The nanobody covers a patch of the Actinomycetes toxin HicA where a helix runs through a short loop into a strand, alongside a second strand and loop. The surface mixes charged side chains with exposed backbone.

Target sequence: MGNEYQKSLKVLFKKLESEQGARIETRRKGWMIYPPDTSRSAVMIHKTPSDRRAWANMLSELRRSGFTV

Starting nanobody: QVQLQESGGGLVQAGGSLRLSCAASGSTFSISRYGWYRQAPGKEREFVAAINSNGIIVYRDSVKGRFTISRDNAKNTVYLQMNSLKPEDTAVYYCAATVRRRGGYESYWGQGTQVTVSS

This is the structural model for those sequences.
Amino acid sequence: MGNEYQKSLKVLFKKLESEQGARIETRRKGWMIYPPDTSRSAVMIHKTPSDRRAWANMLSELRRSGFTV
Amino acid sequence: QVQLQESGGGLVQAGGSLRLSCAASGSTFSISRYGWYRQAPGKEREFVAAINSNGIIVYRDSVKGRFTISRDNAKNTVYLQMNSLKPEDTAVYYCAATVRRRGGYESYWGQGTQVTVSS
Repeated sequence: MGNEYQKSLKVLFKKLESEQGARIETRRKGWMIYPPDTSRSAVMIHKTPSDRRAWANMLSELRRSGFTV
Repeated sequence: QVQLQESGGGLVQAGGSLRLSCAASGSTFSISRYGWYRQAPGKEREFVAAINSNGIIVYRDSVKGRFTISRDNAKNTVYLQMNSLKPEDTAVYYCAATVRRRGGYESYWGQGTQVTVSS
């Protein structure tokens, strides 16, 4: 995937980990984002975005899991 | 399976210091991460610091350089040394422990300890 997607992910992941306490685990096809509150769903983030909506859809999933993004 | 008890909170003047402790009991061998979180009245709980079992430490940016997380594995205790305290640090501070389970993590929380920083 393009260089801009990877740069955006680095910024996002730092915010999730450093500001919001997420634990991020590497997976073969991307990353699993675990909220500190385990009653909320983990979010899978893929290395390869599916379409133009992928970024917006990812942010919506993160918000539903309690992240401020 | 894991019980956590915080202590060390109190009232302190701005610029002062406090050291919080969190004693863990139960299935402590399985803890993969200790964390400190805080919640001020009317606000959402926010992350402060964490230390993973592999030694990696993470801080919220606003406390970096002022707060230090550490652990004593022999005592199953995690600490938060809070220096240069500001009124904005006033909150109930919670200790959390996470345990790796199949398919994710399970979190355990203490009851919290009040920290009040007066100007």

All structures and changes in binding described here come from computation, not measurement. Residues are numbered sequentially along each chain, without an antibody scheme. Each step makes substitutions in the incumbent, the best nanobody so far.

## Step 1: R100K/S107L

Problem: In CDR3, R100 forms a salt bridge with target E25 near target R27, while S107 grazes target P36 and T38. What does R100K/S107L do?

Solution: Predicted binding is greatly reduced. No reliable pose emerges. Lysine may reach E25 less well, but either substitution could be responsible.

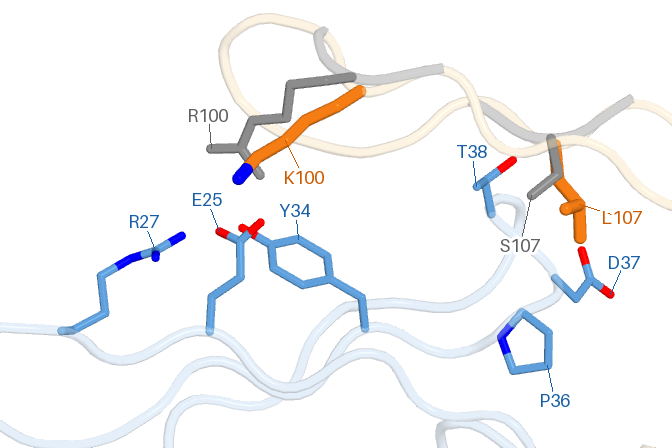
R100K/S107L overlaid on the earlier pose, with old side chains gray, new ones orange and target residues, including E25 and T38, blue. The close-ups each come from a single predicted structure, whose polar contacts are dashed; the text follows the consensus of the predictions, so the two can differ.

## Step 2: V58L

Problem: V58 in CDR2 rests against S18 of the target helix. How does V58L fare?

Solution: The modelled interface deteriorates. Placement becomes uncertain, perhaps because the longer leucine fits poorly against the helix.

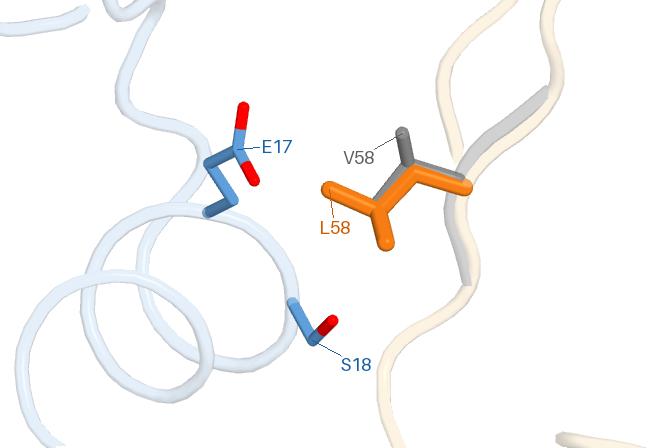
V58L overlaid on the earlier pose, beside target E17 and S18.

## Step 3: R33I

Problem: R33 in CDR1 hydrogen-bonds to the backbone of target G21. What follows from R33I?

Solution: The variant is a far poorer predicted binder. It has no convincing pose, plausibly because isoleucine's side chain cannot donate that bond.

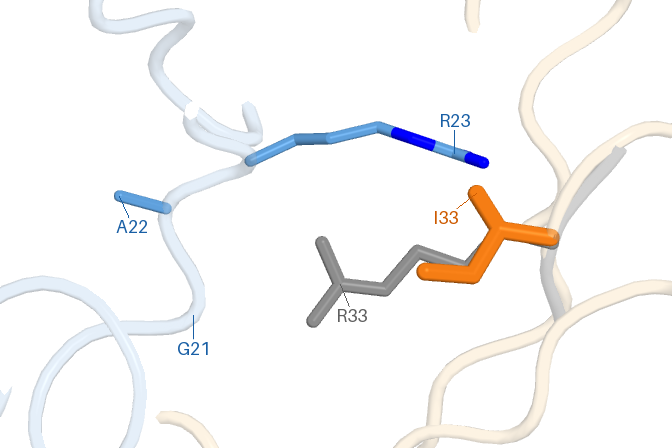
R33I overlaid on the earlier pose, near target G21 and R23.

## Step 4: R33K

Problem: R33K keeps the positive charge facing target G21. What happens?

Solution: This is strongly disfavored by the calculation. The complex is left undefined, suggesting that charge cannot replace arginine's reach and flat array of hydrogen-bond donors.

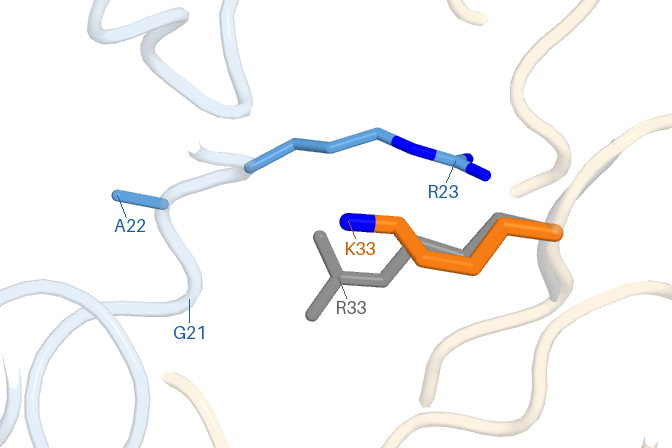
R33K overlaid on the earlier pose, near target G21 and A22.

## Step 5: R33E

Problem: What about R33E, which reverses the charge beside target G21?

Solution: Predicted binding falls sharply. No dependable pose remains. Glutamate lacks arginine's donors and may also repel the target's backbone oxygen.

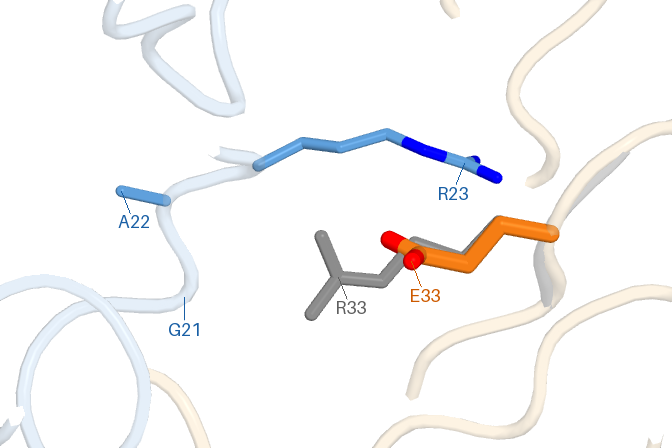
R33E overlaid on the earlier pose, with target G21, A22 and R23.

## Step 6: E106I/S107D

Problem: In CDR3, E106 and S107 lightly brush target T38, and S107 also target P36. How does E106I/S107D compare?

Solution: The pair is predicted to weaken binding. Without a trustworthy pose, the cause is unclear. The starting design remains the incumbent.

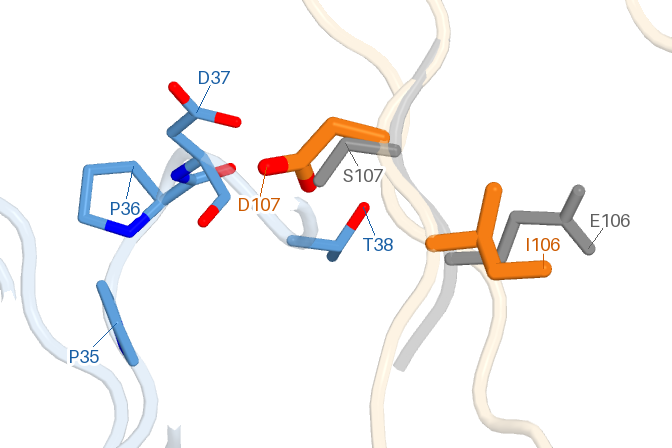
E106I/S107D overlaid on the earlier pose, beside target P36, D37 and T38.

## Step 7: N52Q

Problem: N52 in CDR2 only just reaches target R23. What does lengthening it through N52Q do?

Solution: The modelled interface improves, and N52Q is carried forward. Q52 still only grazes R23, but framework contacts appear: Y37 packs against target G21, E44 hydrogen-bonds to target T68, and F47 bonds backbone to backbone with target E19. The nanobody may be seated a little differently.

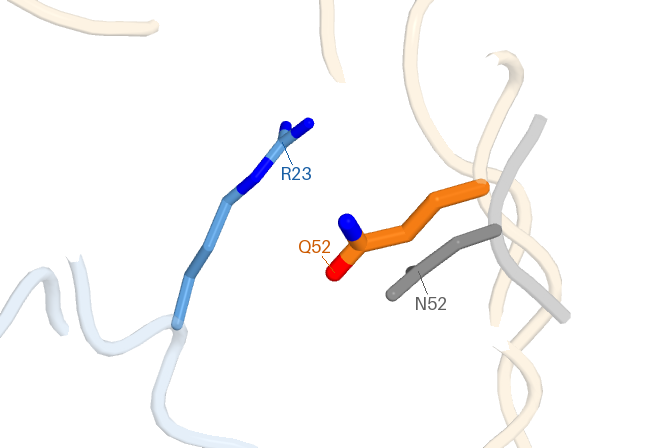
N52Q beside target R23.

## Step 8: Q52D/Y105W

Problem: Q52 skims target R23, while Y105 in CDR3 lies across target R23, E25 and Y34 and hydrogen-bonds to E25. What comes of Q52D/Y105W?

Solution: Predicted binding is much reduced. The pose is unresolved. Tryptophan may be too bulky, though its effect cannot be separated from the aspartate's.

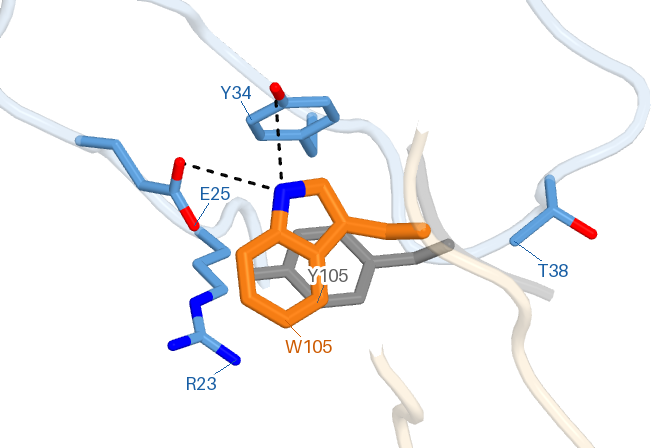
Y105W with target R23, E25 and Y34.

## Step 9: S32T

Problem: S32 in CDR1 hydrogen-bonds to target R23. How does S32T, which adds a methyl group, fare?

Solution: It is a poorer predicted binder. Threonine keeps the bond, so the contacts do not explain the loss.

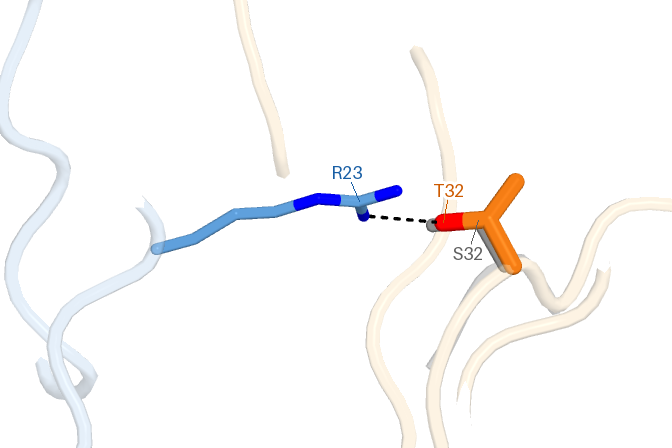
S32T beside target R23.

## Step 10: S32K

Problem: What if S32K replaces the hydroxyl that bonds to target R23 with a long, basic side chain?

Solution: The modelled interface deteriorates severely. No credible pose results, and repulsion between lysine and R23 is a likely reason.

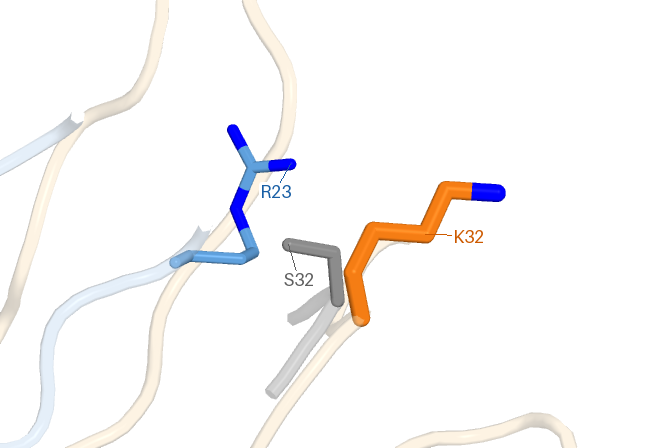
S32K beside target R23.

## Step 11: V58Q/T98D

Problem: V58 now just brushes target E17 and S18, as T98 in CDR3 does target R23. What is the effect of V58Q/T98D?

Solution: The calculation strongly disfavors it. Q58 hydrogen-bonds to the backbone of target A22, but D98 forms no salt bridge. The three framework contacts from step 7 vanish, and binder D61 approaches the like-charged target E19. One new bond seems a poor trade for that shift.

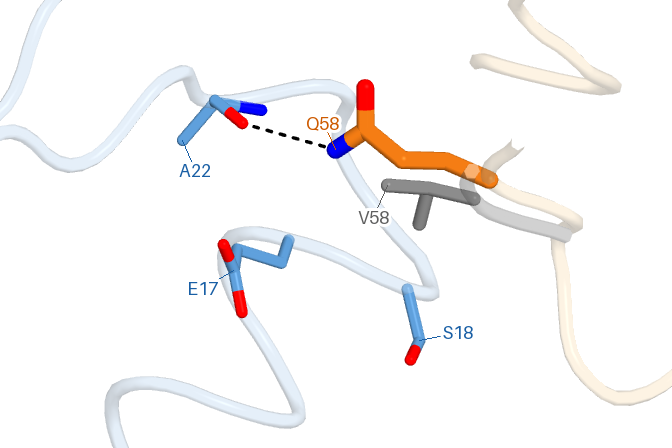
V58Q with target E17, S18 and A22.

## Step 12: S107D

Problem: In the incumbent, S107 hydrogen-bonds to the backbone of target P36, and its own backbone bonds to target T38. What does S107D do alone?

Solution: It is predicted to weaken binding greatly. The pose is uncertain, perhaps because a carboxylate cannot donate a hydrogen bond as serine does.

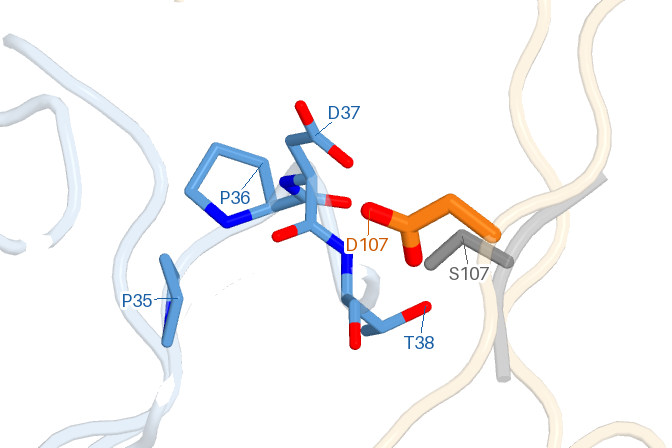
S107D overlaid on the earlier pose, beside target P36, D37 and T38.

## Step 13: S107L

Problem: S107L puts a hydrophobic side chain where serine meets target P36 and T38. How does it compare?

Solution: Predicted binding drops steeply. No clear placement survives. Leucine lacks the hydroxyl and probably crowds the target loop.

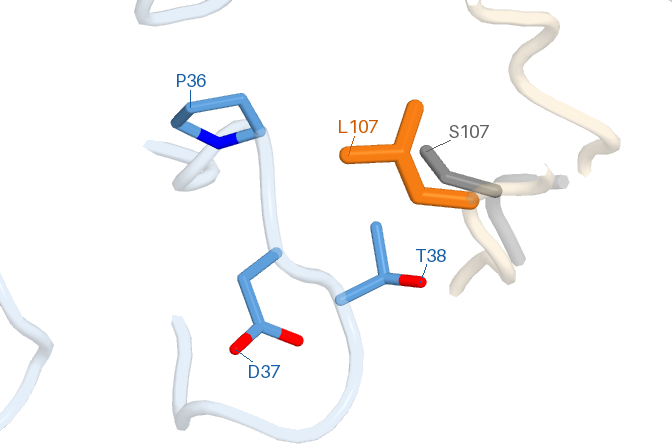
S107L overlaid on the earlier pose, beside target P36 and T38.

## Step 14: Y59F/S107R

Problem: Y59 in CDR2 makes glancing contact with target S18, and S107 bonds to target P36 and T38. What happens with Y59F/S107R?

Solution: The result is a much poorer predicted binder. It lacks a reliable pose. Losing serine fits the earlier pattern, although Y59F may contribute.

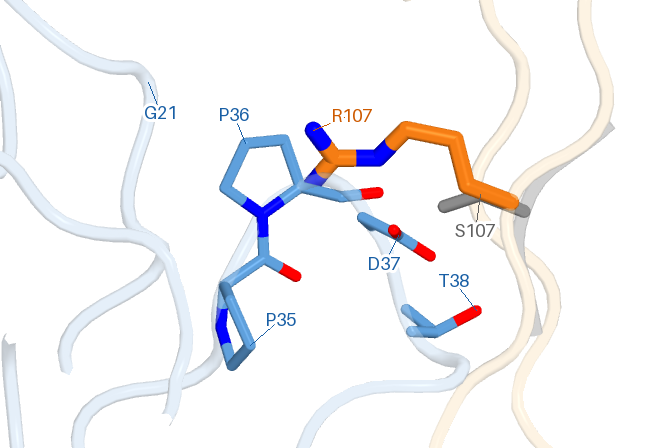
S107R overlaid on the earlier pose, with target G21, P36 and T38.

## Step 15: S32D/Y105F

Problem: S32 hydrogen-bonds to target R23, and Y105 covers target R23, E25 and Y34 while bonding to E25. How does S32D/Y105F fare?

Solution: Predicted binding is improved, and both substitutions join the incumbent. D32 forms a salt bridge with R23, and F105 keeps the packing without the hydrogen bond. Binder R100 now lies near the like-charged R23. The salt bridge plausibly outweighs that repulsion, but neither substitution is tested alone.

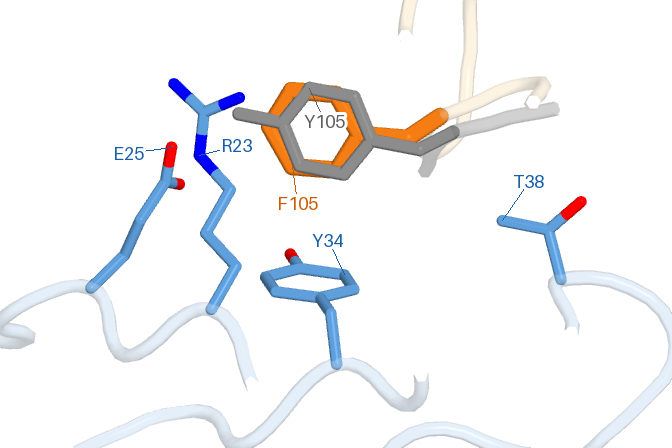
Y105F with target R23, E25 and Y34.

## Step 16: F105P

Problem: F105 sits against target R23, E25 and Y34. What does F105P change?

Solution: The modelled interface deteriorates. Proline contacts target Y34 and T38 but gives up packing against R23 and E25, presumably for lack of a broad ring.

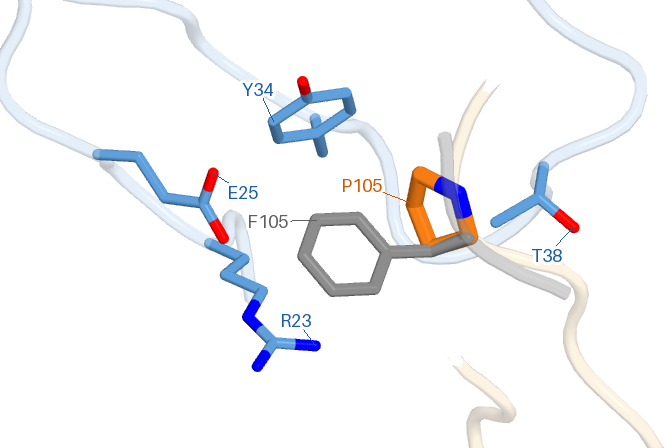
F105P with target R23, E25, Y34 and T38.

## Step 17: R33Y

Problem: R33 still bonds to the backbone of target G21. What follows from R33Y?

Solution: It is heavily disfavored by the calculation. No firm pose is found. Tyrosine can donate a hydrogen bond, but probably not with arginine's geometry.

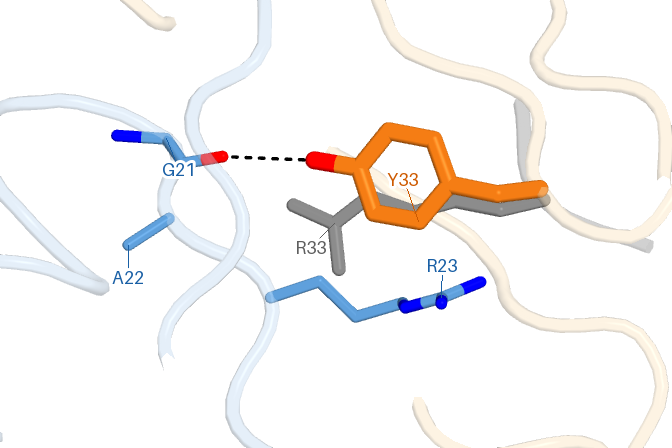
R33Y overlaid on the earlier pose, near target G21 and R23.

## Step 18: I56Y

Problem: I56 in CDR2 has no consistent contact with the target. What does I56Y do?

Solution: It is predicted to strengthen binding and is kept. Y56 packs against target E17 and hydrogen-bonds to it, so the longer, hydroxyl-tipped side chain appears to extend the interface along the helix.

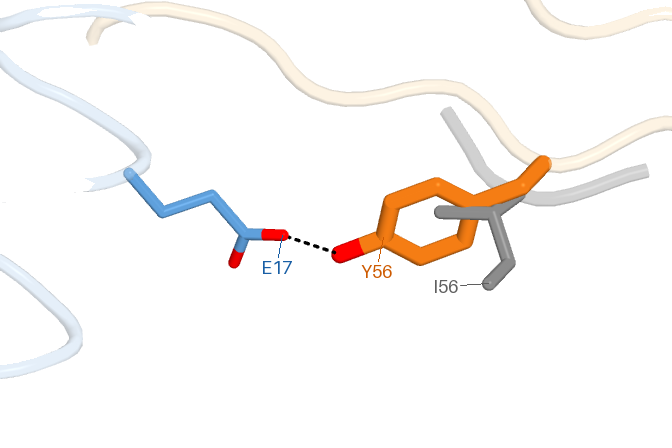
I56Y beside target E17.

## What this target wants

The best design carries S32D/N52Q/I56Y/Y105F. It is a far better predicted binder than the start, with moderate confidence in its modelled interface.

Final sequence: QVQLQESGGGLVQAGGSLRLSCAASGSTFSIDRYGWYRQAPGKEREFVAAIQSNGYIVYRDSVKGRFTISRDNAKNTVYLQMNSLKPEDTAVYYCAATVRRRGGFESYWGQGTQVTVSS

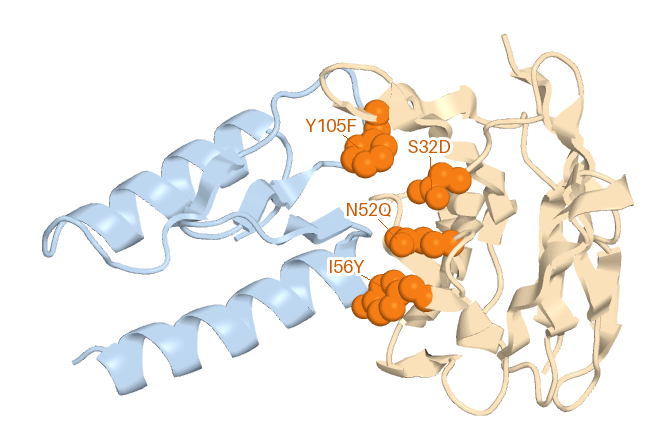
The final complex, with the target pale blue, the binder pale orange and side chains that differ from the start as orange spheres.

Facing the target's loop backbone, the predictions favor specific hydrogen-bond donors: arginine at binder position 33 and serine at 107. Every variant replacing either is disfavored, even with lysine at 33.

Over the strands, they favor aspartate at 32 opposite target R23 together with phenylalanine at 105, plus glutamine at 52 and the retained salt bridge from R100 to target E25. Along the helix, they favor tyrosine at 56 and compact valine at 58. The framework carries contacts too, notably through Y37, E44, F47 and a salt bridge from D61 to target K14.

The predictions argue against lysine or threonine at 32, proline at 105, and substitutions that gain one local bond while disturbing the framework's fit.